Mutating a minibinder against a Sulfolobaceae PIN domain protein

The target is a PIN domain-containing protein from Sulfolobaceae.

Target sequence: MKKIIFDTAGFLAGLQNLFPQVYTTPLVLDEVKDLRSSNLLRLSMESGKIVVVMPSSSTLAQVTSTISRVKEKGLSQTDISVIALAYDLRPSIVFTDDLGVQNVLLHLGIEFNSVKLSFKLRNKKTAKYKCTACGRIFNTCYIECPYCGHKIVMIREK

Starting binder: NELEEVIPITLRSDEDVERMLELMSRGFEIVGLELEDGEFVVFLGRPVDETGEYIDDEYDPEASREAVEAVVDLMDILGLPVPPLMRVYLAQ

Computed backbone of the complex, before any changes:
């Protein structure tokens, strides 16, 4: 089975919940932490769902050489680390919308998925639900409020 | 805080896809995805006020199409059967 590699965008969309295990680099985690602290990321790491791996130094050098040869500009050290990890963990598939990363992956013969991040997924595991009448809060999305029978809606935190 | 009505749909058959597309045409958007017991589940959300009444009902067919395309891509990567209507819908 192919190893699933996430860049920063994959984690911001919460896609790790679809897969039993995802791989990433320390630099990706630093970026996710800087952009938005997330209890979802912390819970995923505690569950063993997210495996953080440092790519080998030889592969980092090889990827850097490939980037120069194909004249890709503007790739960050985080981007390079993702590409190198994907190479080390072959067969792998990288979730990324970055065209420059995709071009290098194509040259290296590594699969990728250009998952659009235009929709923003809610974290169901931390979701709260509220009765529209009595205001009681639940962790479960009941069909109707167990106390008063009125509609239950999801609360999305900012 | 923002409030939403959320409806889960497990995508097993074309009938499930028809329900998903009908809800999306009424202003629901895909707001969550899960894999439960090997089955792909979409969560459709629509904003509501404190009383549970809808406050937005603008349908965006391009965004809806992009979301369905992303779901098909994910189901294919996961090796799950994609109901044929999803591919027919995207081919139009």
């Amino acid at each position: 089975m192919k190893k699933i590699i996430f860049d920063t965008a994959g984690f911001l969309a919460g896609l790790q919940n679809l897969f039993p295990q995802v791989y990433t680099t320390p630099l990706v985690l630093d970026e996710v932490k800087d952009l938005r602290s997330s209890n979802l990321l912390r819970l995923s790491m505690e569950s063993g769902k997210i495996v953080v791996v440092m790519p080998s130094s030889s592969t980092l050098a090889q990827v850097t050489s490939t980037i120069s040869r194909v004249k890709e500009k503007g790739l960050s050290q985080t981007d390079i680390s993702v590409i190198a990890l994907a190479y080390d963990l072959r067969p792998s598939i990288v979730f990324t919308d970055d065209l420059g990363v995709q071009n290098v992956l194509l040259h290296l013969g590594i699969e990728f998925n250009s998952v659009k991040l235009s929709f923003k997924l809610r974290n169901k595991k931390t979701a709260k639900y509220k009765c529209t009448a009595c205001g009681r809060i639940f962790n479960t999305c009941y069909i109707e409020c167990p106390y008063c029978g009125h509609k239950i809606v999801m609360i999305r935190e900012k | 805080n923002e409030l939403e009505e959320v409806i889960p749909i497990t995508l097993r058959s074309d009938e499930d896809v028809e329900r998903m597309l009908e809800l999306m045409s009424r202003g629901f958007e895909i707001v969550g995805l899960e894999l439960e017991d090997g089955e792909f589940v979409v969560f459709l959300g629509r904003p509501v006020d404190e009383t549970g009444e809808y406050i937005d009902d603008e349908y965006d067919p391009e965004a809806s199409r992009e979301a369905v395309e992303a779901v098909v891509d994910l189901m294919d990567i996961l090796g799950l059967p994609v109901p044929p209507l999803m591919r027919v819908y995207l081919a139009q």

All structures and binding changes described here are predictions rather than measurements.

1. E2P+F40Y improves predicted binding and becomes the reference, the design that further mutations are built on and compared with. In the binder's opening loop, Pro2 gives up glutamate's salt bridge to target Arg156 but keeps the packing and backbone hydrogen bond. On strand 3, Phe40 rested against target Leu18, and tyrosine now hydrogen-bonds to that residue's backbone, presumably through its hydroxyl. Either mutation could be responsible.

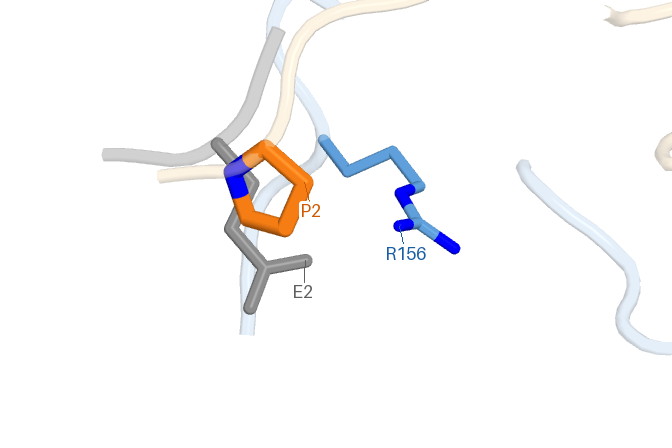
E2P beside target Arg156, with the old side chain gray, the new one orange and the target blue. In every panel, a dashed line is a polar contact in that particular model; the description keeps to bonds found in a majority of the models.

2. L35R+A70Q+D73N gives a predicted gain and is carried forward. On binder strand 2, Arg35 covers target Leu18, Phe19 and Pro20, as leucine did. On helix 2, where Ala70 made little contact, Gln70 lies against target Leu117 and hydrogen-bonds to Ser118 and the Lys116 backbone. Binder Asp73 had no steady partner, whereas Asn73 bonds to target Asn113.

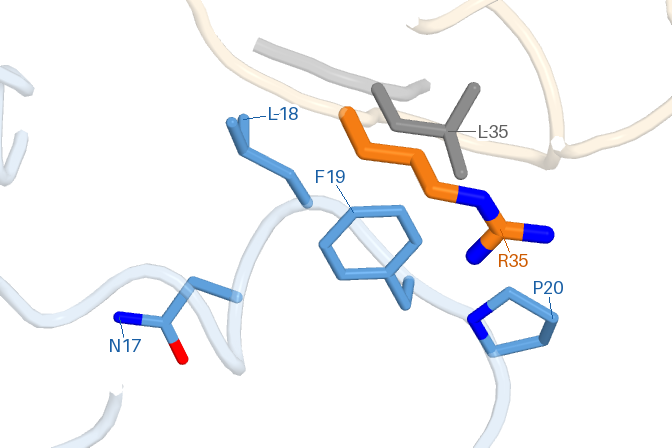
L35R with target Asn17, Leu18, Phe19 and Pro20.

3. G32A+R35L+L74A causes a large predicted loss and is dropped. The variant cannot be placed reliably, so there are no new contacts to read. In the reference, Gly32 on strand 2 only grazes the target, while Leu74 on helix 2 meets target Phe19 and Phe95. Shrinking that leucine may leave a hydrophobic gap, though this step cannot single it out.

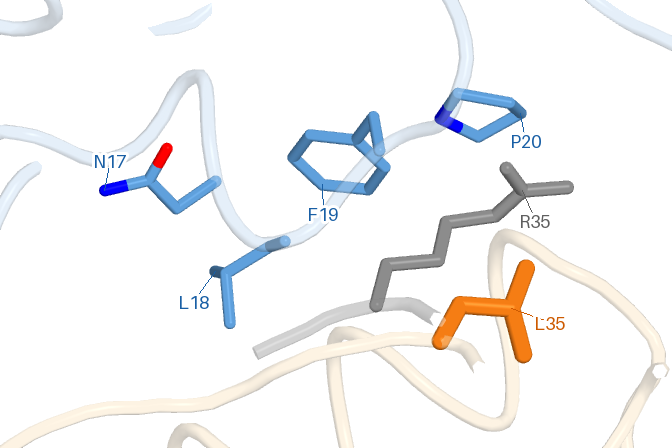
R35L alongside target residues Asn17 to Pro20.

4. With E4K+E5K+E50Q, predicted affinity falls, so the reference stays. On binder strand 1, Glu4 had a backbone bond to target Met154 and a salt bridge to Arg156, and lysine keeps neither. Binder position 5 switches its salt bridge from target Lys151 to Glu144, while loop position 50 had little contact to lose. Positive charges probably suit this basic stretch of the target poorly.

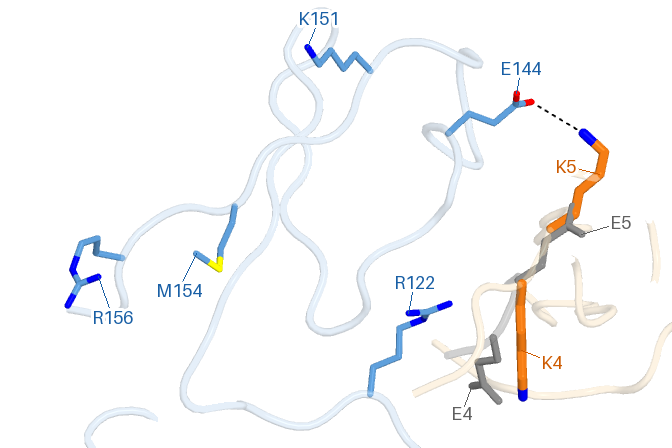
E4K+E5K among target Arg122, Glu144, Lys151, Met154 and Arg156.

5. E66D leaves predicted binding essentially unchanged and is not kept. Glu66 on binder helix 2 only brushes target Ser118, so little seems to be lost when the shorter aspartate finds no lasting contact.

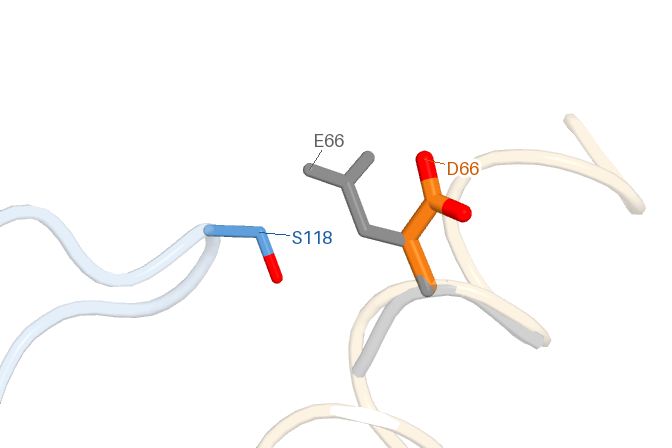
E66D near target Ser118.

6. R35L alone performs about as well as the reference in silico, and Arg35 stays. Both side chains cover target Leu18, Phe19 and Pro20, arginine probably using its aliphatic stem. This points to Gln70, Asn73 or both for the gain in step 2, and to G32A, L74A or both for the loss in step 3.

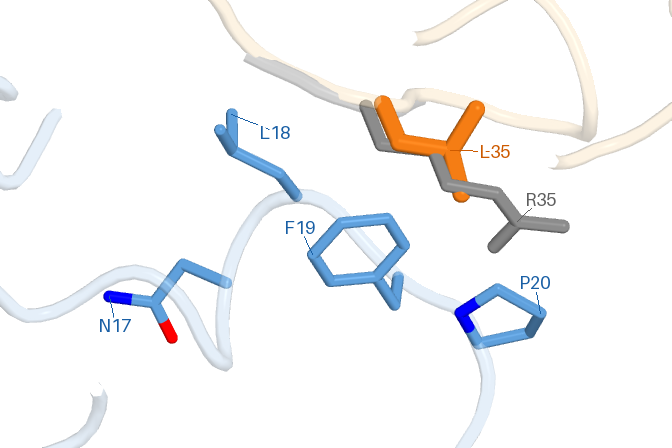
R35L facing target Asn17, Leu18, Phe19 and Pro20.

7. V31P sharply reduces predicted binding and is discarded. Val31 on binder strand 2 hardly reaches target Phe119 and Lys120. Proline gains contact with target Arg122, but binder Ile30 and Ala67 both come off target Phe119. With its restricted backbone and missing amide hydrogen, proline may distort the strand and disturb the packing around it.

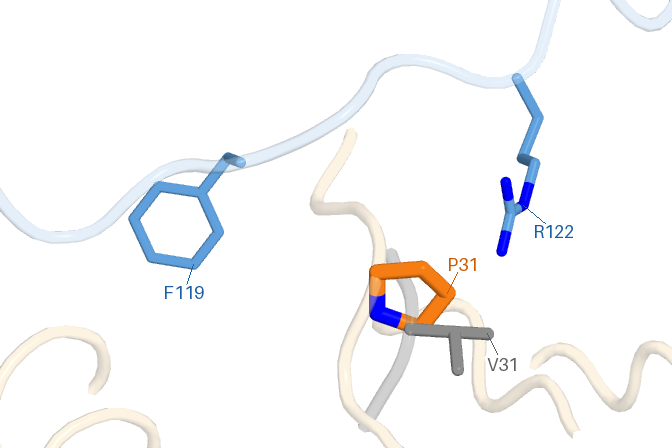
V31P with target Phe119 and Arg122.

8. I30E underperforms by a wide margin in silico, leaving the reference in place. This strand 2 position trades packing against target Phe119 for a salt bridge to Arg122. Binder Ala67 also loses target Phe119, and binder Leu74 loses target Phe95. A new ion pair apparently cannot make up for that hydrophobic contact.

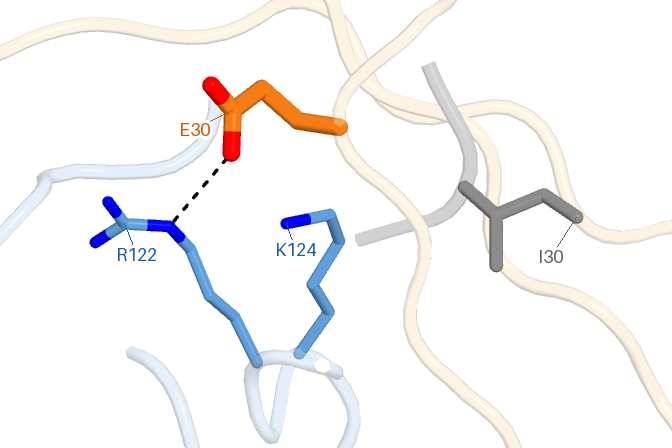
I30E near target Arg122 and Lys124, with the old binder laid onto the new pose.

9. Y40M+F43Y+G52S brings a predicted loss and is set aside. Binder Met40 still touches target Leu18 but lacks tyrosine's hydrogen bond. In a binder loop, Ser52 loses glycine's backbone bond to target Lys151, while position 43 on strand 3 has no steady contact before or after. The whole binder also shifts, making the cause hard to assign.

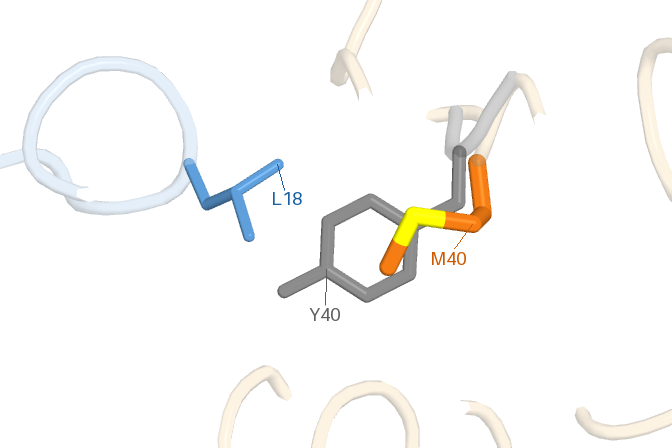
Y40M beside target Leu18, with the old binder superimposed on the new pose.

10. For V31L+L74Q, predicted affinity falls steeply, and neither mutation is kept. No trustworthy complex emerges to explain the result. Glutamine would put a polar amide where binder Leu74 meets target Phe19 and Phe95. As in step 3, replacing that leucine is a plausible cause, but it is not the only change.

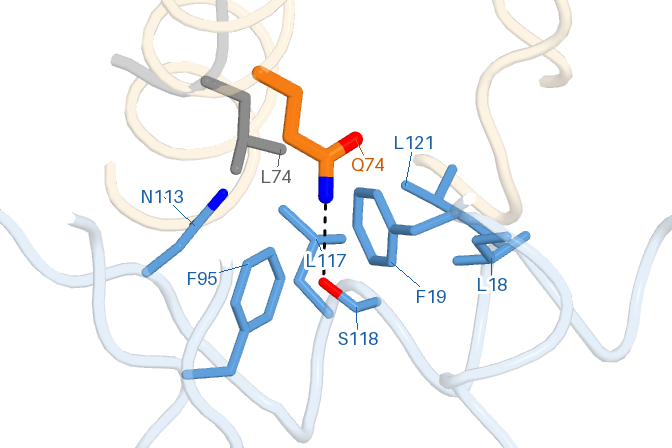
L74Q amid target residues including Phe19, Phe95 and Leu117.

11. L3F+R35K greatly reduces predicted binding, so the reference holds. The binder's placement is again too uncertain to interpret. Leu3 on strand 1 normally sits against target Val153 and Ile155, where a bulkier ring might not fit. Lysine preserves the charge at binder position 35, but it cannot be ruled out as a cause.

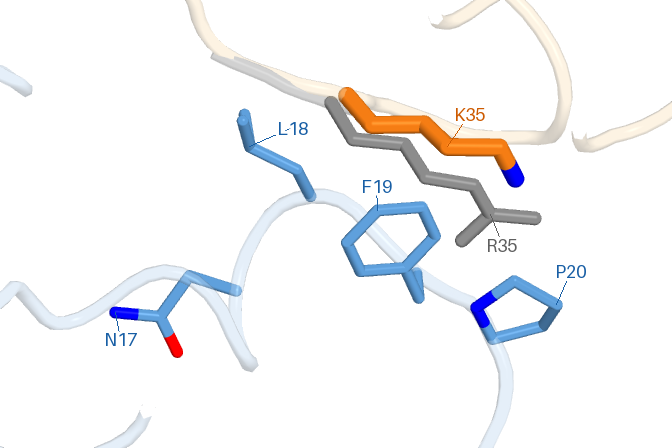
R35K by target Asn17 to Pro20, with the variant laid onto the earlier design's pose.

12. G32N outperforms the reference in silico and replaces it. Glycine only skimmed target Phe119, Lys120 and Arg122, whereas asparagine packs against Arg122 and hydrogen-bonds to its backbone. A short amide seems to put spare room beside strand 2 to use, even though binder Val71 loses contact with target Phe119.

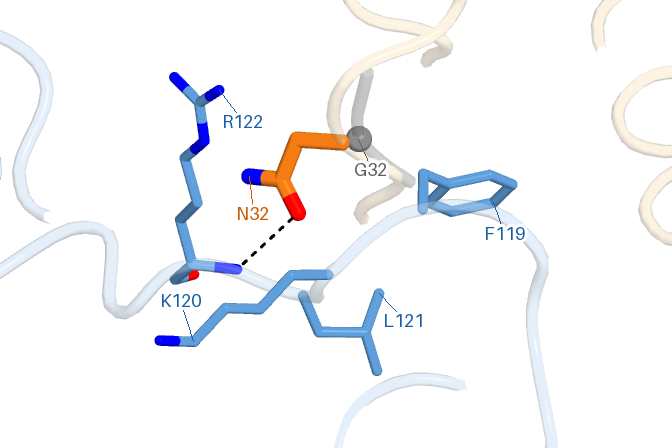
G32N with target Phe119, Lys120, Leu121 and Arg122.

13. N32Q+Y40I produces a large predicted loss and is rejected. The longer binder Gln32 still bonds to target Arg122, but no longer to its backbone. Binder Ile40 loses both the packing and the hydrogen bond that tyrosine made with target Leu18, and binder Arg35 slips off target Phe19 and Pro20. Side-chain reach may matter at either mutated position.

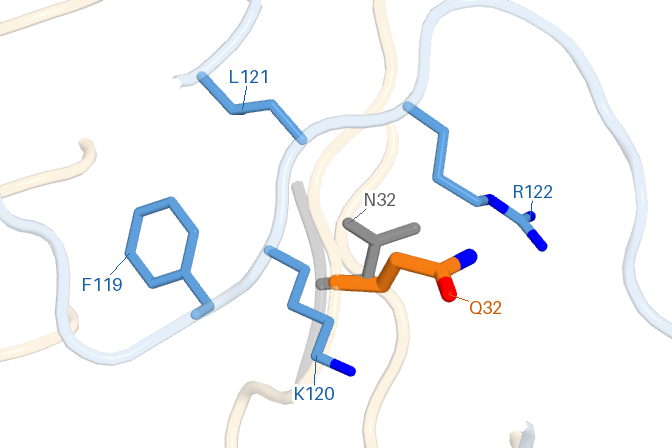
N32Q alongside target residues Phe119 to Arg122.

14. R35N makes predicted affinity fall sharply, and arginine is retained. Asparagine removes a positive charge near target Lys49, gains a backbone bond to Asn17 and still touches Phe19 and Pro20. However, it no longer covers target Leu18, and binder Gln70 loses its bonds to the target backbone. Since leucine was tolerated here, the likely need is for nonpolar surface more than charge.

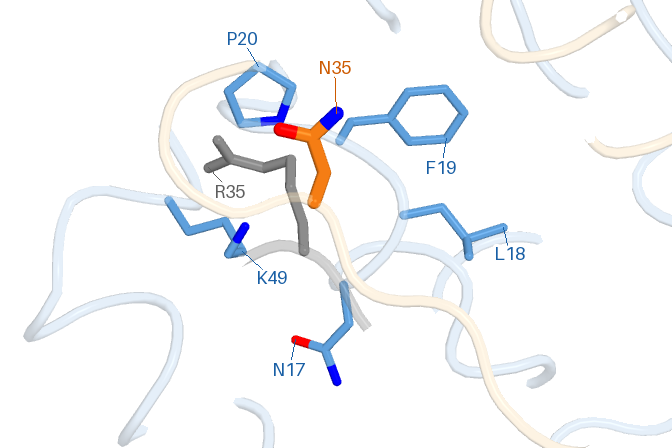
R35N with target Asn17 to Pro20 and Lys49.

15. With L78A, predicted affinity rises, giving a new reference. On binder helix 2, alanine keeps leucine's contact with target Phe19 but gives up Pro20. Nearby, binder Val71 regains target Phe119, binder Ile77 reaches target Ile4, and binder Leu74 exchanges target Phe19 for Leu117. The smaller side chain may let the helix settle more favorably.

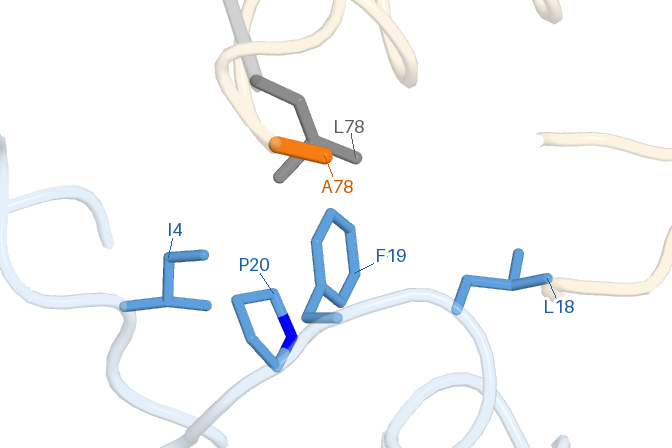
L78A near target Ile4, Leu18, Phe19 and Pro20.

The best design overall carries E2P+G32N+L35R+F40Y+A70Q+D73N+L78A. It far outperforms the starting binder in silico, and its interface is modelled with confidence.

Final binder: NPLEEVIPITLRSDEDVERMLELMSRGFEIVNLEREDGEYVVFLGRPVDETGEYIDDEYDPEASREAVEQVVNLMDIAGLPVPPLMRVYLAQ

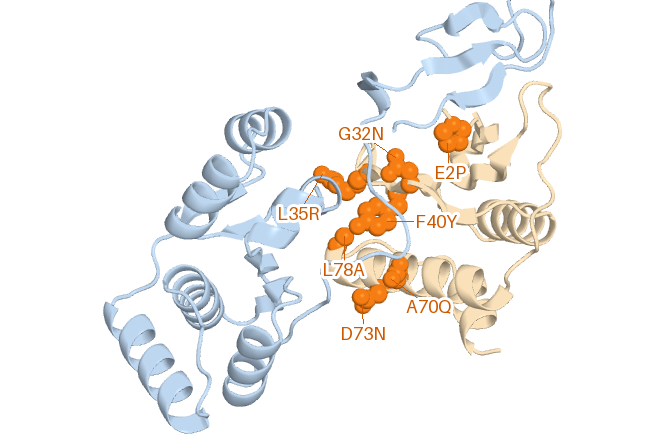
The final complex, with the target pale blue, the binder pale orange and the side chains that differ from the start as orange spheres.

Against this target, the predictions favor a hydrophobic center. Binder Ile30, Leu33, Ala67 and Val71 gather around target Phe119, while binder Leu74 and Ile77 cover target Phe95, with a small alanine preferred next door at 78. Binder position 35 does best with enough aliphatic surface to span target Leu18 to Pro20, which arginine and leucine both supply.

Around that center, the favored designs have polar side chains that reach the target's backbone: binder Asn32, Tyr40 and Gln70, of which only Asn32 was introduced alone. Binder Asn73 adds a bond to target Asn113. These designs also keep binder Leu3 against target Val153 and Ile155, and the acidic binder Glu4 and Glu5 opposite target Arg156 and Lys151.

The predictions argue most directly against glutamate at binder position 30, proline at 31 and asparagine at 35, each of which gains a contact while costing hydrophobic packing. Less conclusively, since other mutations came with them, they disfavor lysines at binder positions 4 and 5, losing Tyr40, and a small or polar replacement for Leu74.